Substitutions in a minibinder directed against DegU

The target was the bacterial transcriptional regulatory protein DegU, represented by the sequence: MDRPIRIVLVDDHAVMRAALCSLLDARAEFSVVGEADNGREALAVAAKAAPDVVVMDINIPELNGIDATRQLCARFPHMKVIGLSVHTKGRMVSEMLDAGAMGYVPKSSAAQDLINAIRSVMAGNMYVSPEVLGDFVELRSRAAPGKSAFEKLTGREREVLQLLAEGNSTKEAAEKLCLSVPTIHTHRQHVMEKLGARSIADLVRYAIREGIISADC

The starting design, a 64-residue minibinder, had the sequence: SSEIERMKAELSELELQQFRAGIRFYARALRRGDRREMRKVIRYLERHASRKAWRAYKVLIRQL

Predicted starting complex, target first:
Amino acid sequence: MDRPIRIVLVDDHAVMRAALCSLLDARAEFSVVGEADNGREALAVAAKAAPDVVVMDINIPELNGIDATRQLCARFPHMKVIGLSVHTKGRMVSEMLDAGAMGYVPKSSAAQDLINAIRSVMAGNMYVSPEVLGDFVELRSRAAPGKSAFEKLTGREREVLQLLAEGNSTKEAAEKLCLSVPTIHTHRQHVMEKLGARSIADLVRYAIREGIISADC
Amino acid sequence: SSEIERMKAELSELELQQFRAGIRFYARALRRGDRREMRKVIRYLERHASRKAWRAYKVLIRQL
């Protein structure tokens, strides 16, 4: 008898986490061993629980799911990450896979797609849900237009952008990142320059467009 | 069977778990008088539940 696959769930909606937990725990094959409702907590919970699989939502507070995935995969190369998101566009799929995710399943997919994804990544295979596969393949075949935020900005710059776009002051962002206020100002200045942005409103619009934050509060 | 039972039978497994979790969270919030949490659960289900699941949820909520 193999022991259950140990799973951490990351989603900022308690109802969704409870639904996923019930779905997965109904099967002896799986064990939900941790939960998080934001990207910084996701890193801490994953480090403590040492799961086999992390199911990661993209649009989560503090540290978005793409950047959280990048940090998890860099720190824990054997940990498998599956993106689970409302985003069905190929660009979001591509960004999650480039961050190190081994799977991507839209929330609109049937529960069986998530189960299949977990089984596939544990077997060492990549899983992209059929629902989003077409857009993903089409994106890969095009000439690339401009660079995404995940190419233009450093990891630290994206963290600062996200916190400011979520409504944090420079003081609050400094506290959350354990940086000085002058350092936050320097990162903000670099972000503004790189994006050609002139206001916080420009930063918010950019962050939403690039999938760093959701338009939904 | 009742209208609610028929509606639940049309739900996928994930839709059914969302429905059950949503009712559980709403009932808990109602018992506590936590109107902020009640609104958060309703808003979540309205925005994120399938049309079938949302319809079933609305019918059951009228009974609470």
């Amino acid at each position: 008898m193999d022991r259950p696959i140990r799973i951490v769930l990351v989603d900022d909606h308690a109802v969704m986490r409870a639904a996923l937990c019930s779905l997965l725990d109904a099967r002896a094959e799986f064990s939900v061993v941790g939960e998080a409702d934001n990207g910084r907590e996701a890193l801490a919970v994953a480090a403590k629980a040492a799961p086999d699989v992390v199911v990661m939502d993209i649009n989560i507070p503090e540290l978005n799911g793409i950047d959280a995935t990048r940090q998890l995969c860099a720190r824990f190369p054997h940990m498998k990450v599956i993106g689970l998101s409302v985003h069905t566009k190929g660009r979001m799929v591509s960004e999650m896979l480039d961050a190190g995710a081994m799977g991507y399943v839209p929330k609109s997919s049937a529960a069986q797609d998530l189960i299949n994804a977990i089984r596939s990544v544990m077997a060492g295979n990549m899983y992209v849900s059929p629902e989003v596969l077409g857009d993903f393949v089409e994106l890969r075949s095009r000439a690339a237009p401009g660079k995404s935020a995940f190419e233009k900005l450093t990891g630290r710059e994206r963290e600062v952008l996200q916190l400011l776009a979520e409504g944090n002051s420079t003081k609050e962002a400094a506290e959350k990142l354990c940086l000085s206020v002058p350092t936050i100002h320097t990162h903000r200045q670099h972000v503004m320059e790189k994006l050609g942005a002139r206001s916080i409103a420009d930063l918010v619009r950019y962050a939403i467009r690039e999938g760093i934050i959701s338009a939904d509060c | 069977s009742s209208e609610i039972e028929r509606m639940k039978a049309e739900l996928s497994e994930l839709e059914l778990q969302q429905f059950r979790a949503g009712i559980r969270f709403y009932a808990r919030a109602l018992r506590r008088g936590d109107r902020r949490e009640m609104r958060k659960v309703i808003r979540y289900l309205e925005r994120h539940a399938s049309r079938k699941a949302w319809r079933a949820y609305k019918v059951l909520i009228r009974q609470l």

All structures, gains, losses and neutral results described here were computed rather than measured.

The first step changed binder His48 to Ser, and predicted binding was weaker than for the starting design, which remained the reference. His48, in helix 3, had made only light contact with target His13. With serine, the binder could not be placed reliably on DegU, suggesting that the larger ring contributed despite its marginal position.

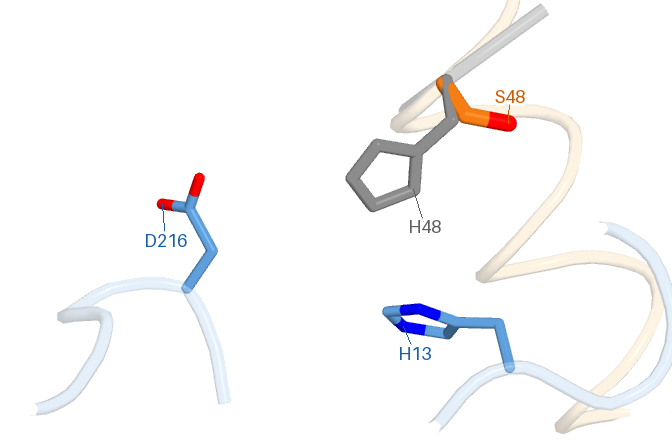
Binder His48 to Ser is shown with target His13 and Asp216, with the old side chain in gray, the new one in orange and target residues in blue. The close-ups each come from a single predicted structure, whose polar contacts are dashed; a bond that most other predictions lack is treated as absent in the text.

Changing Arg24 to Phe in helix 2 of the binder also lowered predicted affinity. The arginine had just grazed target Ala18, and the variant had no well-defined binding mode. A rigid aromatic ring may have suited this peripheral site less than a flexible, polar side chain.

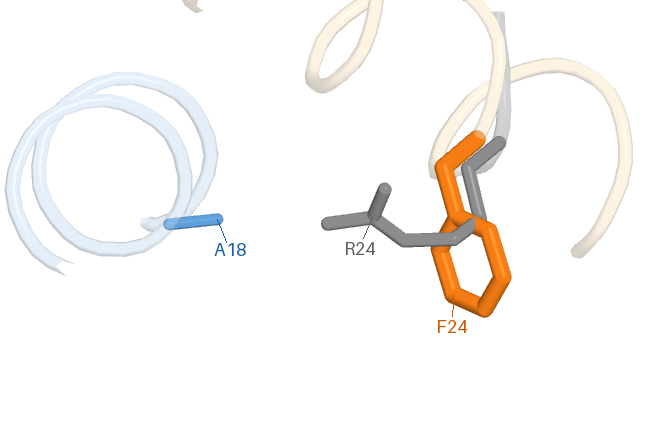
Binder Arg24 to Phe is shown beside target Ala18, with the variant superimposed on the reference pose.

With Gln18 to Ile, also in helix 2, the modelled interaction became stronger. Glutamine had only brushed target Val15, Met16 and Ala19, whereas isoleucine sat firmly against Met16 and Ala19. Its branched hydrocarbon probably matched this nonpolar face of the target helix better than an amide, which is costly to bury without a hydrogen-bonding partner. This variant became the reference.

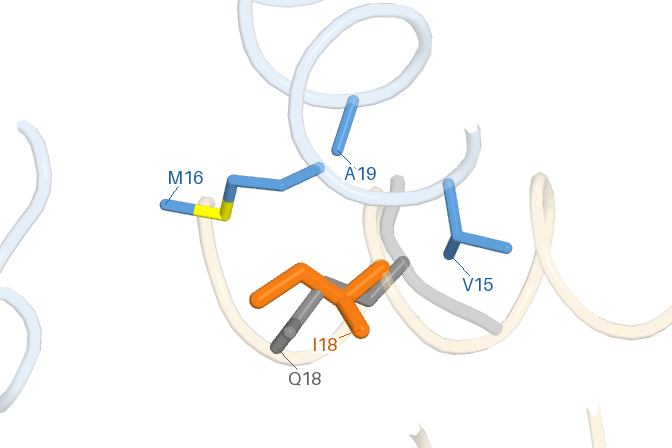
Binder Gln18 to Ile is shown with target Val15, Met16 and Ala19.

The next step, Ala21 to Tyr, brought a predicted loss and was not retained. This helix 2 alanine had lain in light contact with target Val15, Ala18 and Ala19. No dependable complex was obtained with tyrosine, perhaps because its ring needed more room than the closely apposed helices allowed.

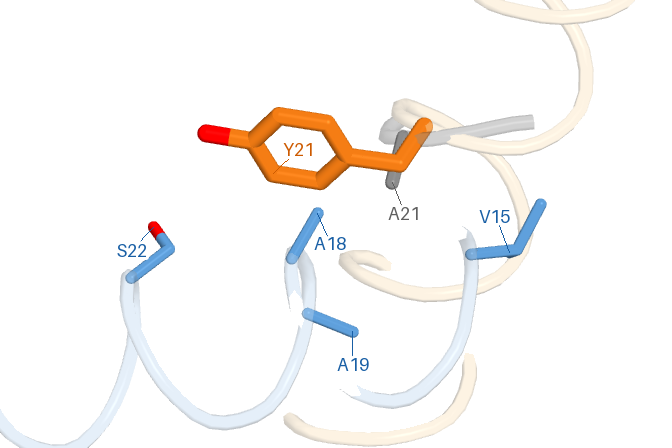
Binder Ala21 to Tyr is shown among target Val15, Ala18, Ala19 and Ser22.

Predicted affinity was essentially unchanged by Tyr44 to Gln in binder helix 3. Like tyrosine, glutamine rested against target His13 and Val15, and it added hydrogen bonds to the backbone of target Ala14 and Val15. Binder His48 also gained a hydrogen bond to target His13 and close contact with both His13 and Met16. These additions may only have offset the loss of the aromatic surface, and the reference kept Tyr44.

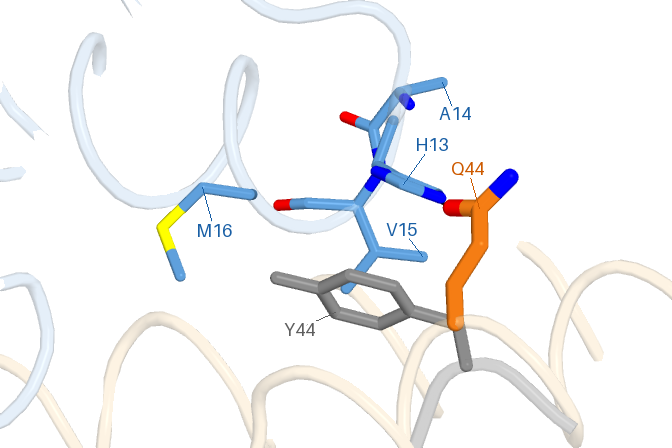
Binder Tyr44 to Gln is shown with target His13, Ala14, Val15 and Met16.

Two helix 2 substitutions, Gln17 to Ser and Gly22 to Arg, together made predicted binding much weaker. Gln17 had lain against target Ala19 and Ser22, and Gly22 had just reached target Val15, but the variant's placement was uncertain. Serine may have been too short or arginine too bulky, although the step could not separate these effects. Neither was kept.

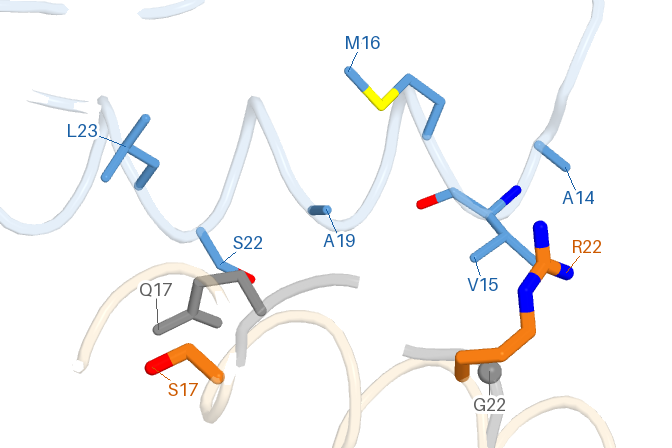
Binder Gln17 to Ser and Gly22 to Arg are superimposed on the reference pose, with target Ala14, Val15, Met16, Ala19, Ser22 and Leu23.

On its own, Gln17 to Thr caused a large predicted loss. The model no longer settled on a clear binding arrangement. Threonine is shorter than glutamine and branches next to the backbone, so it may have both failed to reach target Ala19 and Ser22 and destabilized helix 2.

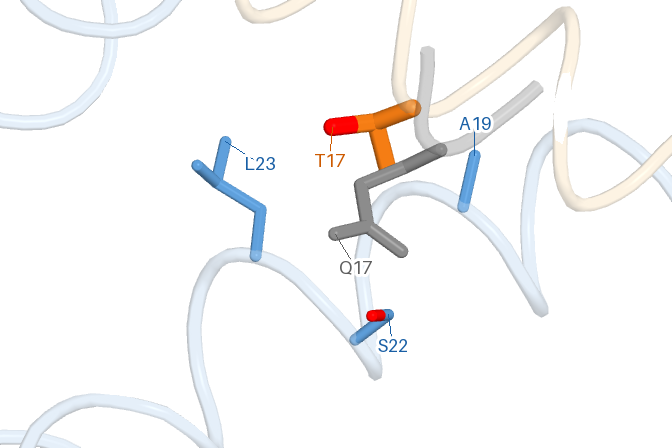
Binder Gln17 to Thr is shown with target Ala19, Ser22 and Leu23.

The modelled interaction also became much weaker with Leu14 to Val, near the start of helix 2. Leucine had made light contacts across target Met16, Ala19, Leu20, Leu23, Lys107, Ser109 and Ala111, while valine gave no reliable complex. The leucine probably occupied a hollow among these residues that the shorter side chain could not fill, and it stayed in the reference.

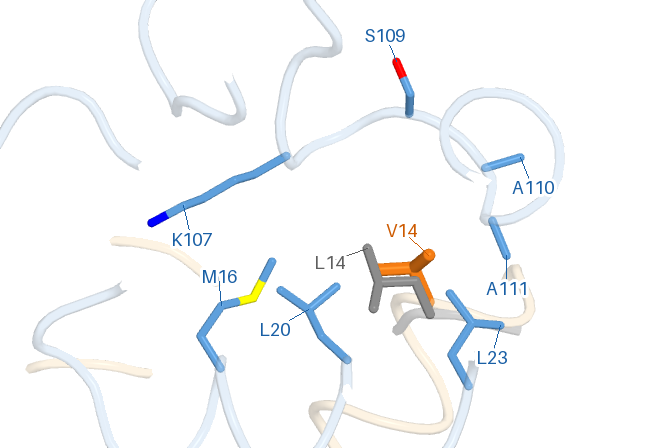
Binder Leu14 to Val is shown with target Met16, Leu20, Leu23, Lys107, Ser109, Ala110 and Ala111.

Combining Arg24 to Thr with Tyr44 to Leu gave far lower predicted affinity. In the reference, binder Arg24 had skimmed target Ala18 and Ser22, and Tyr44 had rested on target His13 and Val15. The variant could not be positioned with confidence and was set aside. Either threonine's poor fit to a helix or the loss of a long side chain with a polar tip at position 44 could have contributed.

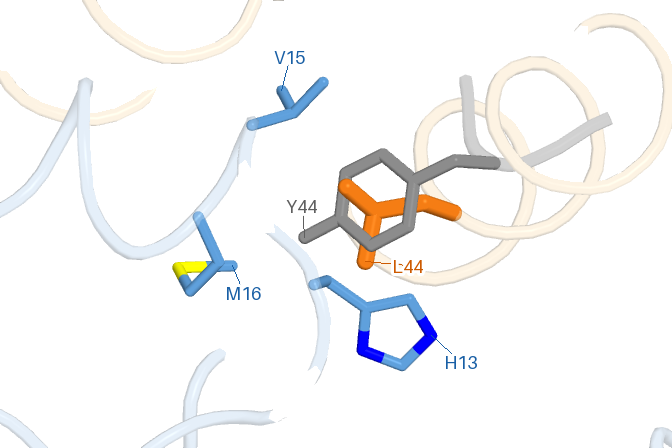
Binder Tyr44 to Leu is shown with target His13, Val15 and Met16.

Gln17 to Leu left predicted binding about the same. Leucine preserved the contact with target Ala19 and leaned on Leu23 in place of Ser22. Set beside the threonine result, this suggested that reach and compatibility with the helix mattered more here than the amide group. The reference nevertheless kept Gln17.

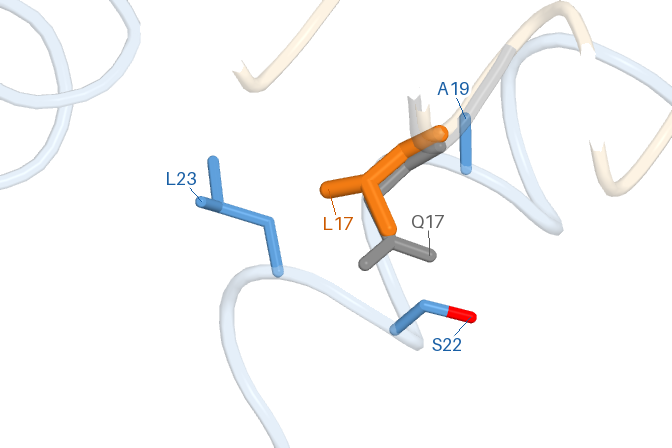
Binder Gln17 to Leu is shown beside target Ala19, Ser22 and Leu23.

A predicted loss followed the substitution of binder Ile18 to Met. Isoleucine had fitted against target Met16 and Ala19, whereas the methionine variant had no clear orientation on DegU. Nonpolar character alone thus seemed insufficient, and the more compact, less flexible isoleucine was retained.

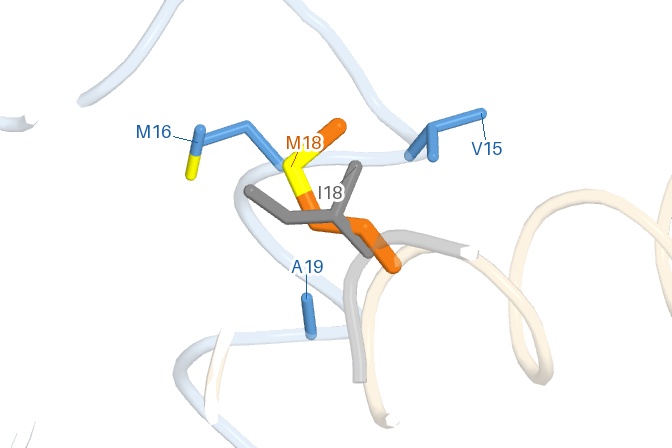
Binder Ile18 to Met is shown with target Val15, Met16 and Ala19.

Predicted affinity was higher after Ile23 to Val in binder helix 2. Neither side chain made a persistent contact with the target, so the contacts did not explain the gain. An effect on the binder's own fold was possible. Val23 joined Ile18 in the new reference.

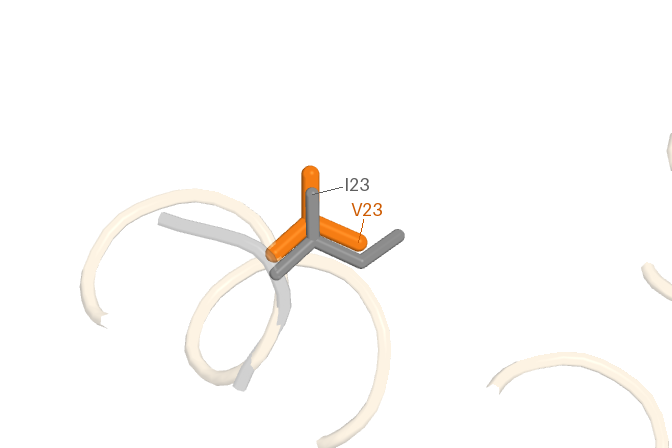
Binder Ile23 to Val is shown with no target residue close enough to be drawn.

Changing binder Leu14 to Glu made predicted binding far weaker. Leucine had lightly touched target Ala19, Leu20, Leu23, Lys107 and Ala111, and no trustworthy arrangement emerged with glutamate. Burying a carboxylate in these largely nonpolar surroundings was probably unfavorable, even with the lysine nearby. Together with the valine result, this pointed to a need for both length and hydrophobicity.

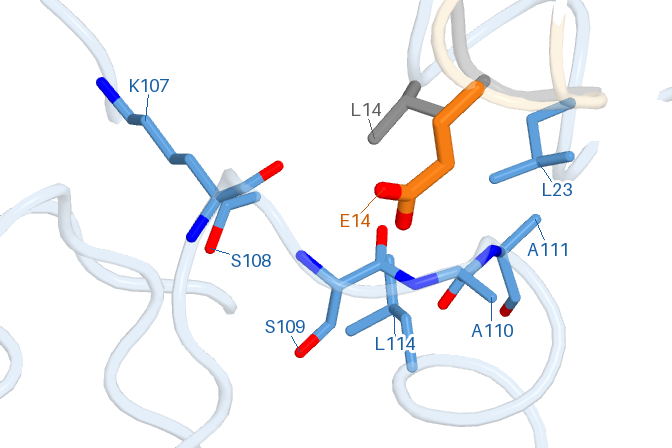
Binder Leu14 to Glu is superimposed on the reference pose, with target Leu23, Lys107, Ser108, Ser109, Ala110, Ala111 and Leu114.

Leu45 to Met, in binder helix 3, produced a large predicted gain. Both residues made only glancing contact with target Val15, so the size of the effect was not evident from the contacts. The unbranched methionine may have let the binder's helices settle more favorably around that valine. It was carried forward into the reference.

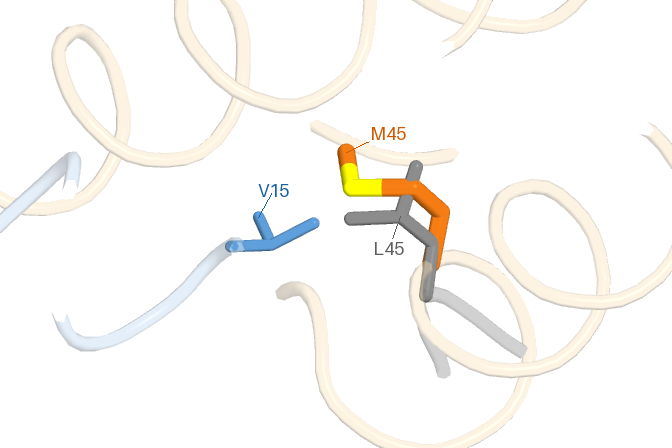
Binder Leu45 to Met is shown next to target Val15.

When Phe25 to His was paired with His48 to Glu, the modelled interaction became much weaker. Phe25, in binder helix 2, had covered target Ala14, Val15 and Ala18, while His48 had grazed target His13. The variant lacked a well-defined binding mode and was dropped. A more polar ring would plausibly suit that nonpolar patch poorly, but an earlier substitution of His48 had also been unfavorable, and the loss could not be assigned to either alone.

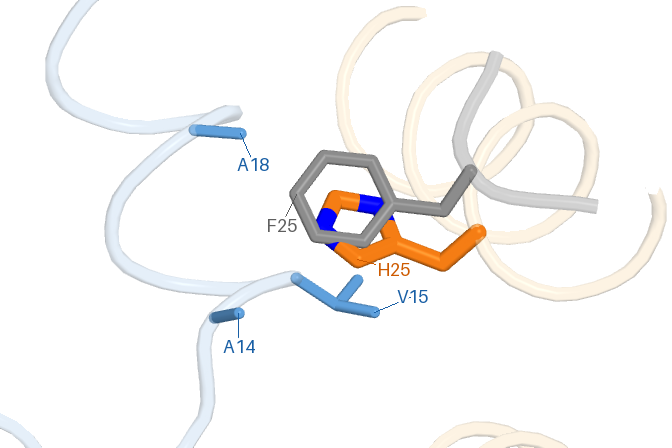
Binder Phe25 to His is shown with target Ala14, Val15 and Ala18.

Predicted affinity fell sharply with Arg47 to Pro. The arginine had formed a salt bridge from binder helix 3 to target Asp216, and the variant could not be placed reliably. Proline removed the charge and, having no backbone amide hydrogen, probably disrupted the helix as well. The reference was unchanged.

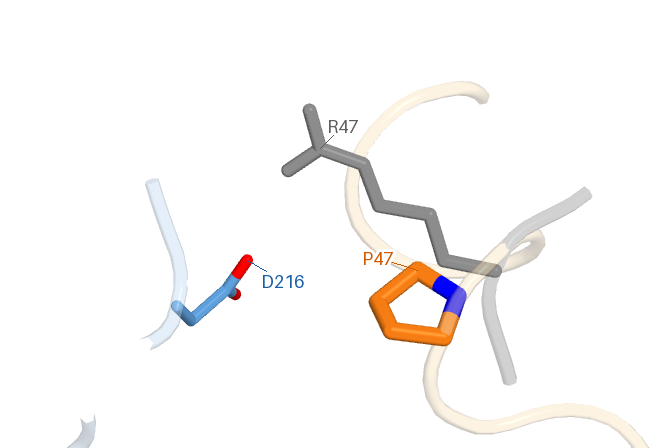
Binder Arg47 to Pro is shown with target Asp216.

Arg24 to Gln had no appreciable effect on predicted binding and was not adopted. Arginine's light contacts with target Ala18 and Ser22 disappeared, as did the salt bridge between binder Arg47 and target Asp216. That bridge therefore appeared dispensable, which made helix disruption the likelier explanation for the proline result.

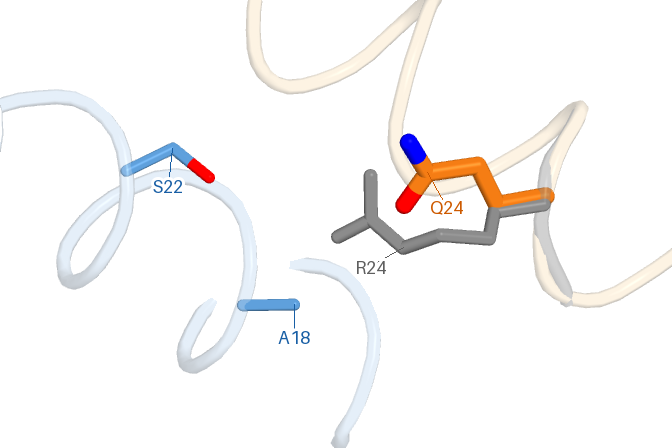
Binder Arg24 to Gln is shown beside target Ala18 and Ser22.

Ser12 to Asp and Leu60 to Ala, made together, strengthened the modelled interaction, and both entered the reference. Ser12, in the loop before binder helix 2, had made no lasting target contact, whereas aspartate lightly touched target Ser109, Ala110 and Ala111. Position 60, in helix 4, had no persistent contact in either form. Aspartate may have suited the point where this target loop enters a helix, but its contribution was not isolated.

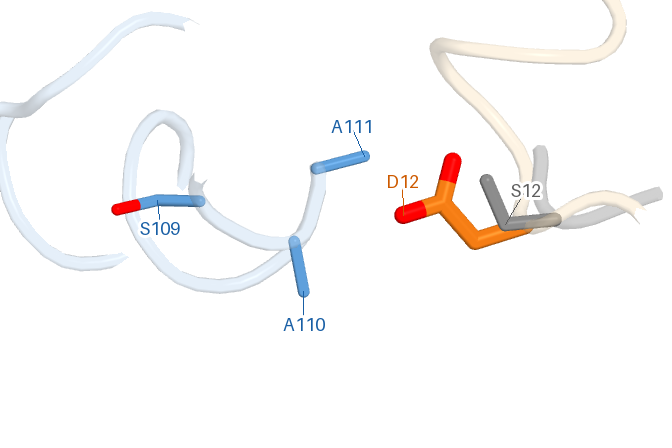
Binder Ser12 to Asp is shown with target Ser109, Ala110 and Ala111.

The best design overall thus combined Ser12 to Asp, Gln18 to Ile, Ile23 to Val, Leu45 to Met and Leu60 to Ala. Its predicted binding was far stronger than that of the starting design, and its interface was modelled with confidence. Its sequence was: SSEIERMKAELDELELQIFRAGVRFYARALRRGDRREMRKVIRYMERHASRKAWRAYKVAIRQL

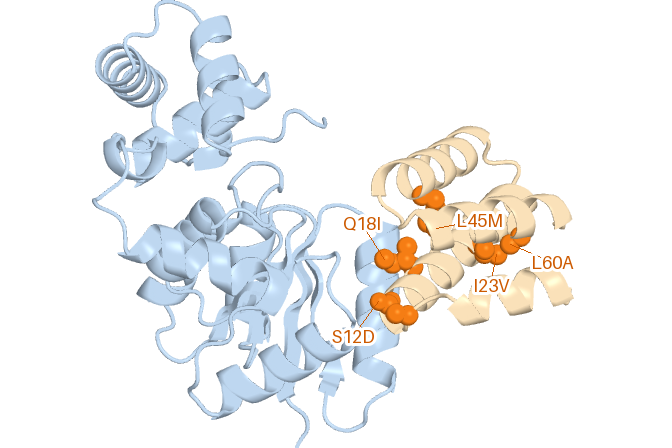
The whole final complex is shown with the target in pale blue, the binder in pale orange and the side chains that differ from the starting design as orange spheres.

Taken together, the predictions favored a binder that covered the largely nonpolar DegU surface from His13 to Leu23, chiefly through helix 2. In the final model, binder Glu13 lay against target Leu23 and formed a salt bridge with Arg27, although it was never varied. Binder Leu14 met target Ala111 and was strongly preferred to a shorter or charged residue. Binder position 17 accepted glutamine or leucine, with the glutamine spanning target Ala19, Ser22 and Leu23, and position 18 favored isoleucine against target Met16 and Ala19. Binder Phe25 supplied a nonpolar ring over target Ala14, Val15 and Ala18. From helix 3, either tyrosine or glutamine at position 44 served against target His13 and Val15.

Beyond these main contacts, the predictions favored Met45, Val23 and His48 in the binder, a long polar residue at position 24, and Asp12 together with Ala60. They disfavored aromatic bulk at positions 21 and 24, short side chains branched next to the backbone at positions 14 and 17, and proline within helix 3. Additional hydrogen bonds did not by themselves raise predicted affinity, whereas lightly contacting nonpolar residues accounted for some of the largest predicted changes.